# Nanobody edits against a DUF7661 domain-containing protein

The target was a DUF7661 domain-containing protein from Gammaproteobacteria.

Target sequence: MIRVNVFGRSMSVRRVGEEWQLFNESQTGMRSRVYEVVIPPELAEDQLLSYLDDIYHEQASAQHPEVRLESK

Starting nanobody, numbered sequentially along the chain: QVQLVESGGGMVQPGGSLRLSCAASGFSISSYIMSWVRRAPGKGPEWVSTIFRKVPFSSYADSVKGRFTISRDNAKNTLYLQMNSLKPEDTALYYCTAGSGGRNPRDISEMEYWGQGTQVTVSS

Here is the predicted structure of the unmutated complex.
Amino acid sequence: MIRVNVFGRSMSVRRVGEEWQLFNESQTGMRSRVYEVVIPPELAEDQLLSYLDDIYHEQASAQHPEVRLESK
Amino acid sequence: QVQLVESGGGMVQPGGSLRLSCAASGFSISSYIMSWVRRAPGKGPEWVSTIFRKVPFSSYADSVKGRFTISRDNAKNTLYLQMNSLKPEDTALYYCTAGSGGRNPRDISEMEYWGQGTQVTVSS
């Protein structure tokens, strides 16, 4: 499970078989699957942040200019 | 005044190659997710390939993987599609498209700007 901050939104990505799965993370630890965003199965793990930056690009702001890894 | 103009289509025998170009004006292609979509006779639109803004990654439909290559030249504001090992099934009107953001790079409904298309005909 890779935890990411997508322009201020807490999200996570995991690899299950040949699939990437994207989730919204809540402050309560509840997580919901994001089905409407497709992460190509051939995308390399080290391209995930750049890919999410591209897909969610219009959510960037001065306070959150990029997608970055989150701890825990 | 956004405009996308495709060129490079034509008639080619099976196994041949063509390179399509898409000249953009009124916007910078570096700010958009760019795609090729094709429409074969009697069929609906089919997504072909997508190139992204930042990530060095391109996505392809299974039917064209290994034969087609999408690329762009931001300085010339031009998108390209190199098509090798062409098959009769590749016969279609090929459109250049641009989308500002998308949840699914294959989702044609997220493509804001469209060219008029360039015809590719593959027959013996």
């Amino acid at each position: 499970m890779i935890r990411v901050n997508v322009f201020g939104r807490s999200m996570s990505v995991r690899r299950v078989g040949e699939e990437w799965q994207l989730f919204n993370e809540s402050q309560t630890g509840m997580r919901s699957r994001v089905y409407e965003v497709v992460i190509p199965p051939e995308l390399a793990e080290d391209q995930l942040l750049s890919y999410l930056d591209d897909i969610y690009h219009e959510q960037a702001s001065a306070q959150h200019p990029e997608v970055r890894l989150e701890s825990k | 005044q956004v405009q996308l103009v495709e060129s490079g289509g034509g008639m080619v025998q099976p196994g041949g190659s063509l390179r399509l170009s898409c000249a953009a004006s009124g916007f910078s292609i570096s700010s958009y997710i760019m795609s090729w979509v094709r429409r074969a006779p009697g069929k609906g639109p089919e997504w072909v390939s997508t190139i992204f803004r930042k990530v060095p990654f391109s996505s392809y439909a299974d039917s064209v993987k290994g034969r087609f290559t999408i690329s762009r030249d931001n300085a010339k504001n031009t998108l390209y599609l190199q098509m090798n090992s062409l098959k009769p099934e590749d016969t279609a009107l090929y459109y250049c498209t641009a989308g500002s953001g998308g949840r699914n790079p294959r989702d044609i409904s997220e493509m804001e700007y469209w060219g008029q298309g360039t015809q590719v005909t593959v027959s013996s």

Every structure and binding effect described here was predicted by computation, and none was measured.

## The CDR3 and CDR2 loops

Trial 1 changed binder arginine 103 to histidine, in CDR3, and scored level with the starting design, which remained the running best. Both residues rested against the target's loop residues Glu36 and Val37 and made a backbone-to-backbone hydrogen bond with its Val38. That bond needs no particular side chain, which may explain the tolerance.

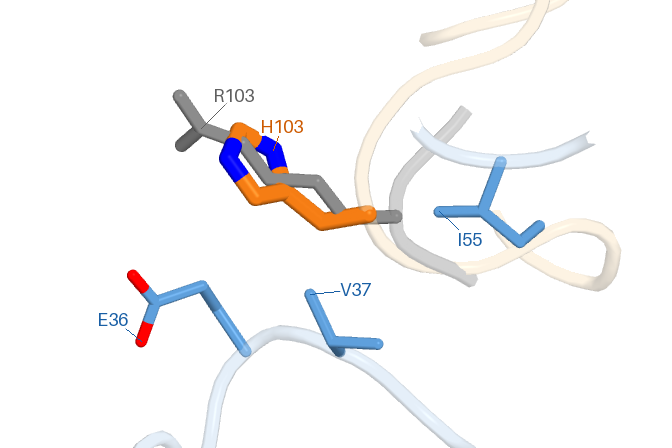
Arginine 103 to histidine, with the old side chain in gray, the new one in orange, and target Glu36, Val37 and Ile55 in blue. Here and below, any dashes link polar atoms that lie close in one sampled model; some don't hold up in repeat predictions, and the text doesn't count them.

Trial 2 combined isoleucine 33 to tyrosine, arginine 53 to histidine and phenylalanine 57 to tyrosine, and scored below the running best. In CDR2, Arg53 had formed a salt bridge with target Asp54, and Phe57 had covered target Pro40, Glu42 and Leu43. Ile33, in CDR1, had only grazed the surface. The variant could not be placed reliably. Losing arginine's charge was a plausible cost, but no edit could be singled out.

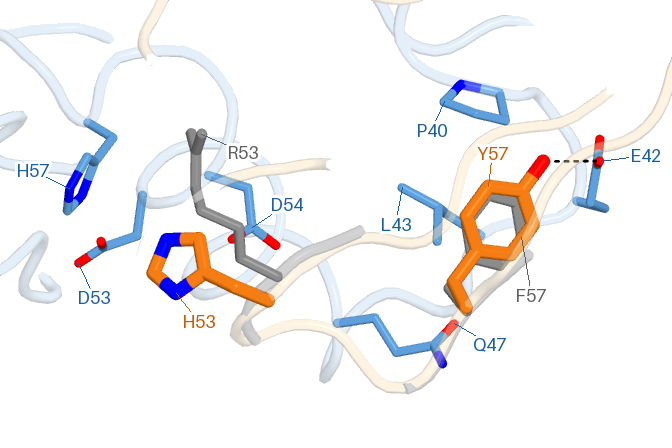
Phenylalanine 57 to tyrosine and arginine 53 to histidine, with target Pro40, Glu42, Leu43, Asp54 and His57.

In trial 3, phenylalanine 52 to lysine, lysine 54 to tyrosine and valine 55 to phenylalanine were together expected to hurt badly. These CDR2 positions had faced the target's helical region: Phe52 against its Tyr51, Lys54 paired with its Asp53, and Val55 among its Gln47, Ser50 and Tyr51. No dependable pose emerged, so crowding by a ring at position 55 was only one possible cause.

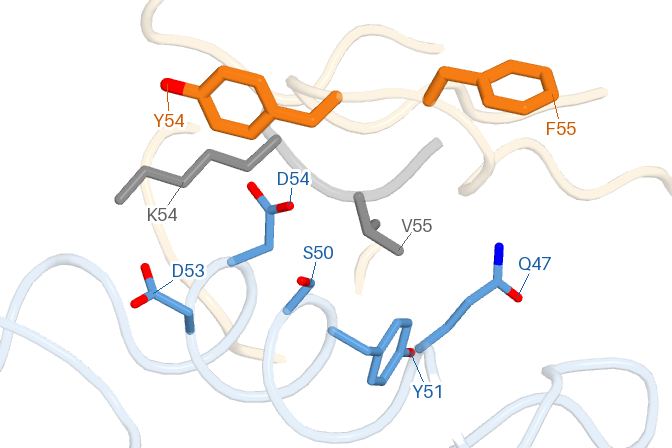
Lysine 54 to tyrosine and valine 55 to phenylalanine, laid onto the earlier pose beside target Gln47, Ser50, Tyr51, Asp53 and Asp54.

Trial 4, arginine 103 to tyrosine, was expected to make little difference and was not kept. The tyrosine preserved the backbone bond to target Val38 and the packing against Glu36 and Val37, and also reached target Ile55 and Tyr56. Covering more surface brought no predicted benefit here.

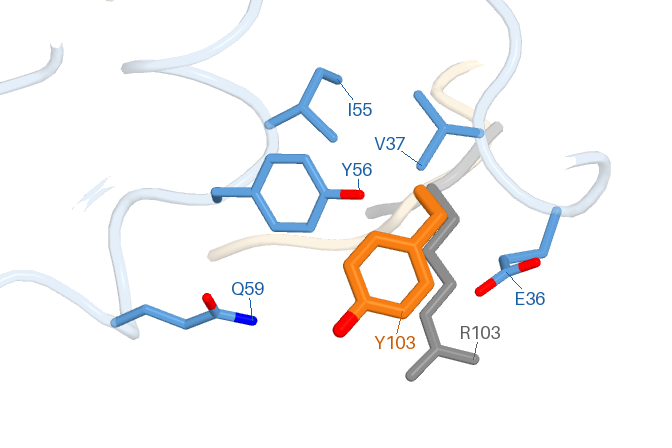
Arginine 103 to tyrosine, among target Glu36, Val37, Ile55, Tyr56 and Gln59.

Trial 5 changed isoleucine 33 to leucine, phenylalanine 57 to leucine and asparagine 104 to tryptophan, and scored below the running best. Binder Phe57 and Asn104 had both lain on the target's loop, the latter at Val38. Leucine may have covered less of that loop, or tryptophan may have been too bulky, but the variant's placement was too uncertain to tell.

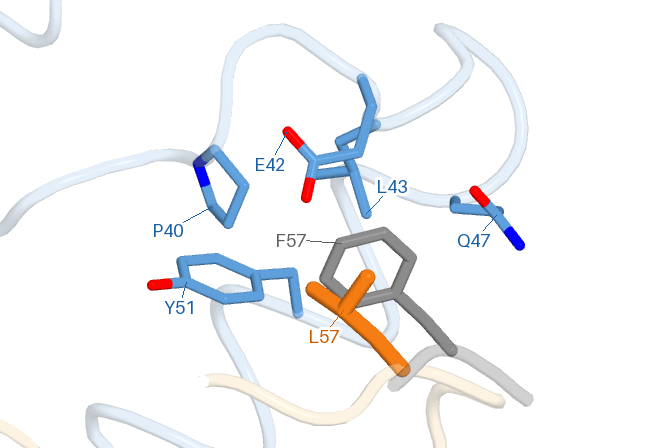
Phenylalanine 57 to leucine, with target Pro40, Glu42, Leu43, Gln47 and Tyr51.

## Around target Tyr51 and Asp54

Valine 55 to histidine, the sole edit of trial 6, was expected to hurt. The valine had nestled against target Gln47, Ser50 and Tyr51 while its backbone hydrogen-bonded to target Asp54. With histidine, no convincing complex was found. This suggested that the site suited a compact, nonpolar side chain better than a larger, polar ring.

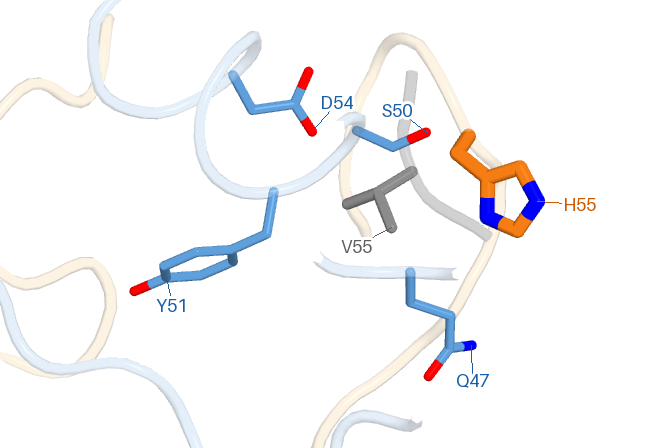
Valine 55 to histidine, beside target Gln47, Ser50, Tyr51 and Asp54.

Trial 7 changed proline 105 to lysine and scored on a par with the running best, which was retained. Either residue at this CDR3 position only brushed the target near Tyr51. Binder Arg53 gained a salt bridge to target Asp53 but lost a hydrogen bond to the Asp54 backbone, and binder Arg103 and Asn104 lost their hold on target Val38. The gain and losses may have offset each other.

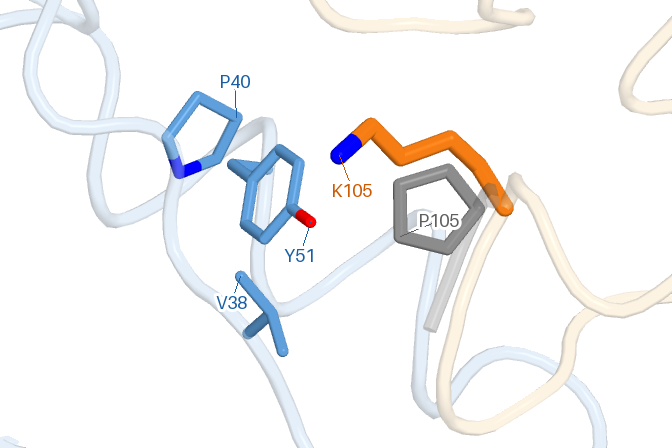
Proline 105 to lysine, near target Val38, Pro40 and Tyr51.

In trial 8, phenylalanine 52 to arginine was expected neither to help nor to hurt, and was set aside. The arginine still lay against target Tyr51 and added a salt bridge to target Asp54. However, binder Arg53 lost its packing and a backbone hydrogen bond with that aspartate, so the neighbouring arginines may have competed for one partner.

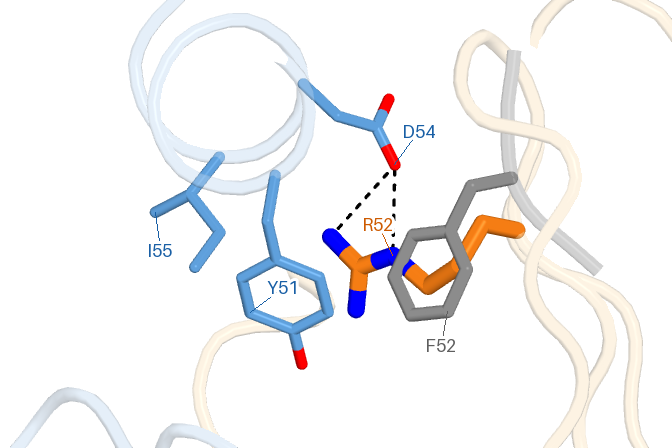
Phenylalanine 52 to arginine, with target Tyr51, Asp54 and Ile55.

Trial 9 brought together arginine 53 to tyrosine, phenylalanine 57 to tryptophan and asparagine 104 to aspartate, and scored below the running best. It yielded no trustworthy pose. Tyrosine could not replace the salt bridge to target Asp54, tryptophan enlarged the ring that had covered target Pro40, and aspartate added negative charge toward an acidic surface. Any of these might have contributed.

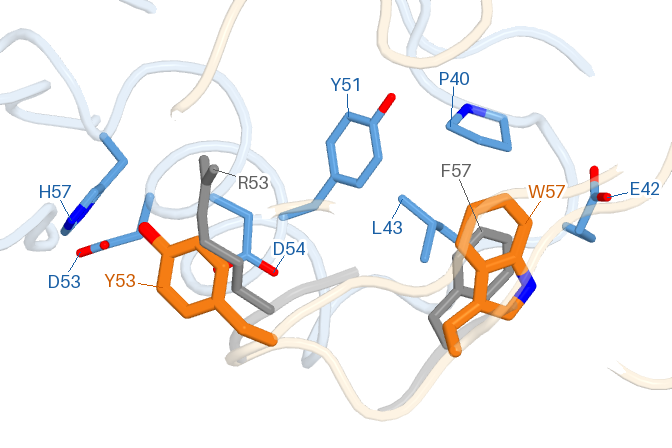
Phenylalanine 57 to tryptophan and arginine 53 to tyrosine, with target Pro40, Glu42, Leu43, Asp54 and His57.

## The rim of the interface

Trial 10, glycine 101 to arginine, scored above the running best and replaced it. The glycine, in CDR3, had lightly touched target Ile55 and Glu58. The arginine made no consistent contact, and binder Lys54 lost its salt bridge to target Asp53, so the contacts did not explain the gain. Longer-range attraction to the acidic surface or a less flexible loop were possibilities.

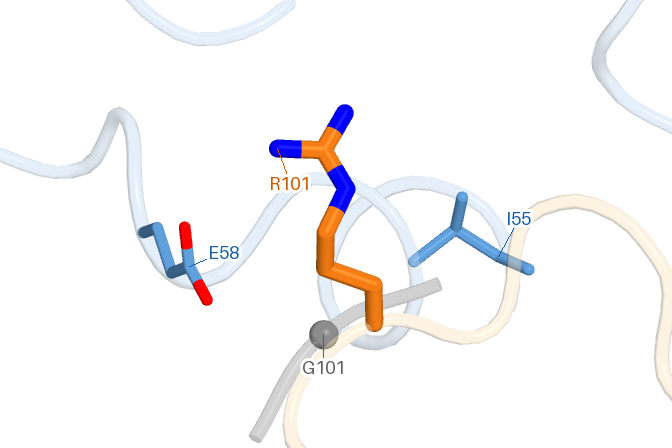
Glycine 101 to arginine, near target Ile55 and Glu58.

Serine 58 to alanine, in trial 11, scored about the same as the new running best and was dropped. Neither residue at this CDR2 position engaged the target steadily, so the hydroxyl group appeared dispensable.

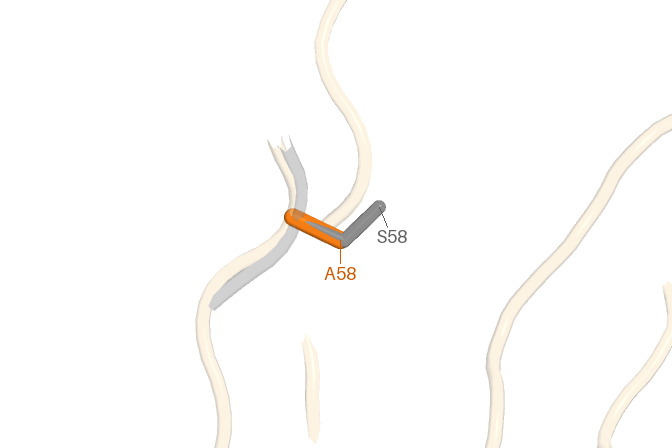
Serine 58 to alanine, with no target residue close enough to draw.

Trial 12 changed serine 28 to isoleucine, proline 56 to aspartate and glycine 102 to isoleucine, and the set was expected to help greatly. All three edits entered the running best, although their own contacts hardly changed. Position 28 still had no steady partner, position 56 kept its backbone bond to target Gln47, and position 102 only skimmed target Ile55.

The differences lay in neighbouring binder residues. Arg101 now leaned on target Glu58, Arg103 hydrogen-bonded to the backbone of target Ile55, and Arg53 exchanged its bond to the target's Asp54 backbone for a salt bridge with Asp53. This trial alone could not divide the credit.

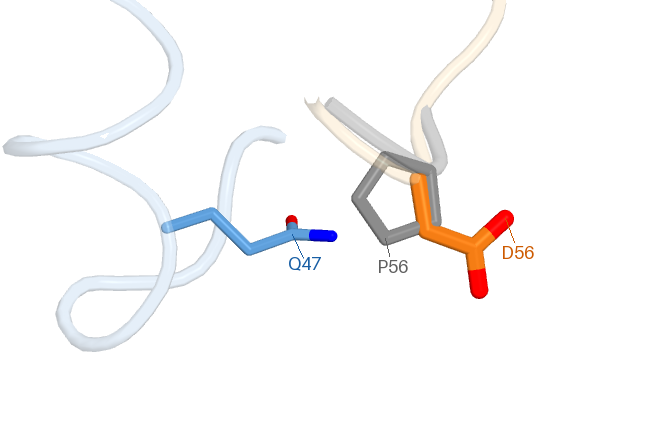
Proline 56 to aspartate, beside target Gln47.

## Positions near the target's helical region

In trial 13, phenylalanine 52 to leucine, lysine 54 to isoleucine and arginine 101 to leucine scored level with the running best and were not adopted. Leu52 maintained the packing against target Tyr51 and Asp54, as did Leu101 against target Glu58. Ile54 kept its backbone bond and added packing against target Asp53, Asp54 and His57, while binder Arg53 let go of Asp53 and His57. Positive charge at positions 54 and 101 therefore seemed unnecessary, at least in this combination.

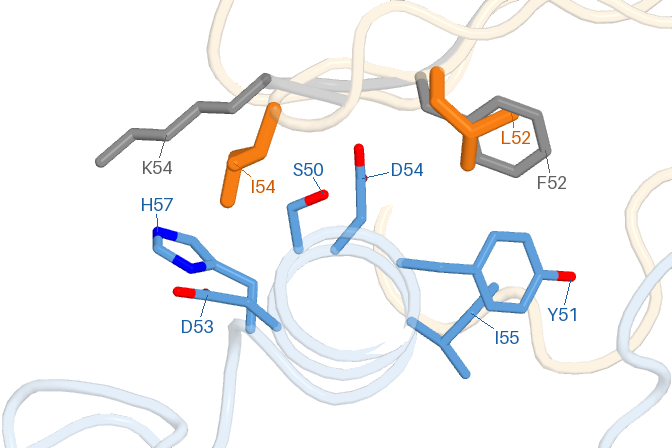
Lysine 54 to isoleucine and phenylalanine 52 to leucine, with target Tyr51, Asp53, Asp54 and His57.

Trial 14 made the edits phenylalanine 52 to histidine, isoleucine 102 to asparagine and asparagine 104 to arginine, which were expected to hurt. His52 added a hydrogen bond to target Asp54, and Arg104 added one to the backbone of target Tyr35, while Asn102 remained at the edge of target Ile55. New polar contacts must repay the cost of shedding water, and these may not have made up for replacing two nonpolar side chains.

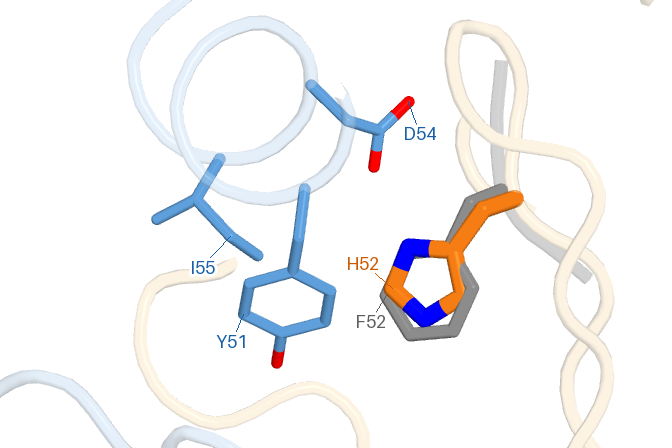
Phenylalanine 52 to histidine, with target Tyr51, Asp54 and Ile55.

Trial 15 reverted isoleucine 102 to glycine and scored far below the running best. Contact with target Ile55 was marginal either way, yet the gains of trial 12 vanished: binder Arg53, Arg101 and Arg103 lost their new links to target Asp53, Glu58 and Ile55, respectively. This isolated Ile102 as an important contributor. A branched side chain restricts the backbone far more than glycine does, so it may have held CDR3 in a shape that positioned its neighbours.

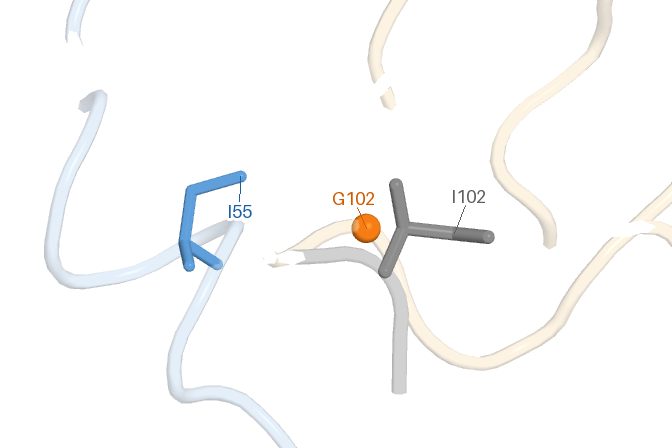
Isoleucine 102 to glycine, next to target Ile55.

No appreciable effect was expected from serine 31 to asparagine in trial 16, and the running best stood. The serine, in CDR1, had no stable partner, and the longer asparagine just reached target His57, probably too faintly to matter.

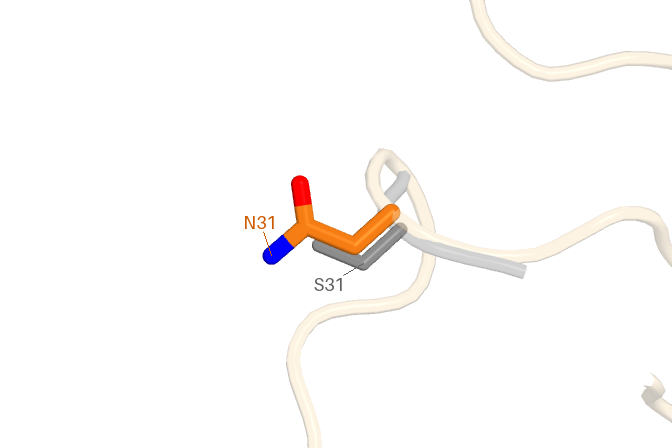
Serine 31 to asparagine, with no target residue near enough to be shown.

## Contacts spanning the target's loop and helical region

Trial 17, arginine 103 to leucine, scored below the running best. By now Arg103 lay against target Val37, Ile55 and Tyr56, hydrogen-bonded to the Ile55 backbone and formed a salt bridge with target Glu58. Leucine kept the backbone bond to target Val38 and met Glu36 and Val37, but lost the links to the helical region. Replacements at 103 may have been tolerated in trials 1 and 4 because the arginine had not yet made those links, though different residues were tried there.

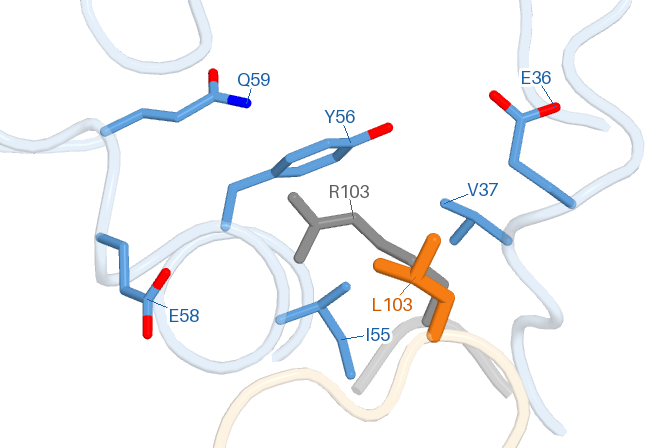
Arginine 103 to leucine, among target Glu36, Val37, Ile55, Tyr56 and Glu58.

In trial 18, phenylalanine 57 to isoleucine, isoleucine 102 to leucine and arginine 103 to histidine were expected to hurt severely. The edits removed the ring over target Pro40 and Leu43, moved the side-chain branch at 102, and took away the arginine paired with target Glu58. No reliable binding arrangement was found, and their separate effects remained unknown.

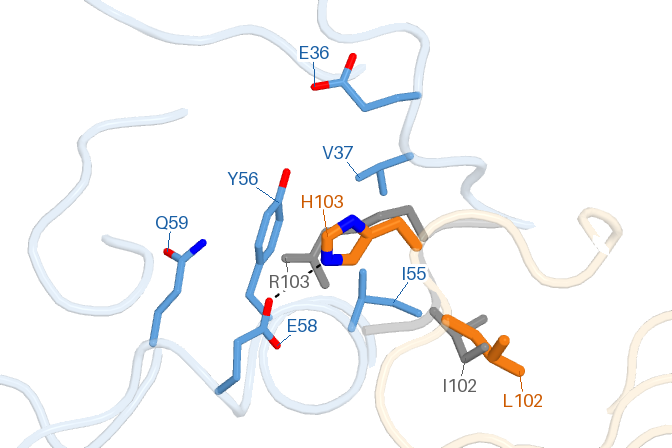
Arginine 103 to histidine and isoleucine 102 to leucine, with target Glu36, Val37, Ile55, Tyr56 and Glu58.

Trial 19 changed valine 55 to lysine, aspartate 56 to leucine and asparagine 104 to leucine, and scored far below the running best. Binder Asp56 had bonded to target Gln47 through its backbone, and Asn104 had rested on target Val38. A long, charged lysine plausibly fitted poorly in valine's place beside target Tyr51, but the variant had no well-defined pose, and the other edits could also have mattered.

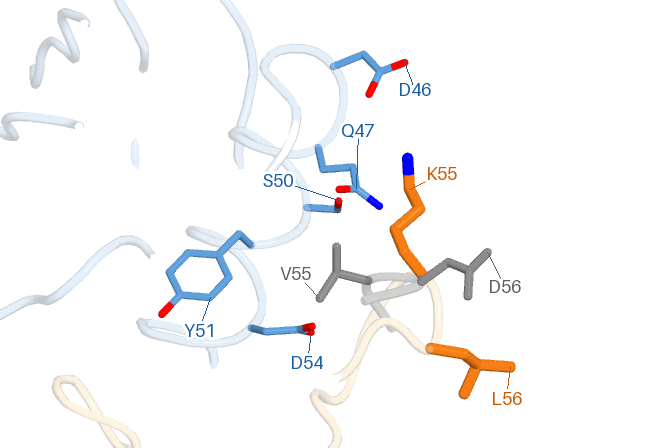
Valine 55 to lysine and aspartate 56 to leucine, laid onto the earlier pose beside target Asp46, Gln47, Ser50, Tyr51 and Asp54.

## The whole interface

The overall best was the design from trial 12. It carried serine 28 to isoleucine, proline 56 to aspartate, glycine 101 to arginine and glycine 102 to isoleucine. It scored far above the starting nanobody, and its interface was predicted with confidence.

Final sequence: QVQLVESGGGMVQPGGSLRLSCAASGFIISSYIMSWVRRAPGKGPEWVSTIFRKVDFSSYADSVKGRFTISRDNAKNTLYLQMNSLKPEDTALYYCTAGSRIRNPRDISEMEYWGQGTQVTVSS

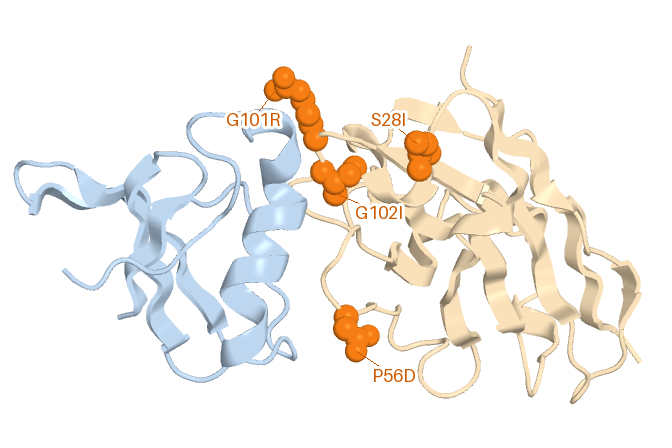
The final complex, with the target in pale blue, the binder in pale orange and the side chains that differ from the start as orange spheres.

The predictions favored a binder that met this target's acidic residues with well-placed arginines and covered the adjacent surface with nonpolar side chains. In CDR2, that meant Arg53 at target Asp53 and Asp54, compact Val55 against target Gln47, Ser50 and Tyr51, and Phe57 over target Pro40, Glu42 and Leu43. Every variant replacing one of these scored lower, although only Val55 was edited alone. In CDR3, they favored isoleucine at 102, probably for loop shape, and Arg103 linking target Val38 to Ile55 and Glu58. Arginine was preferred to glycine at 101, with leucine tolerated in one combination.

Binder positions 31, 52, 54, 58 and 105 accepted some substitutions without predicted gain. The predictions argued against glycine at 102, large or charged residues at 55, and giving up Arg103 once it reached target Glu58. Replacements of binder Asn104 also scored lower, always alongside other edits. Extra contacts alone did not reliably improve predicted binding, whereas a residue that scarcely met the target mattered greatly.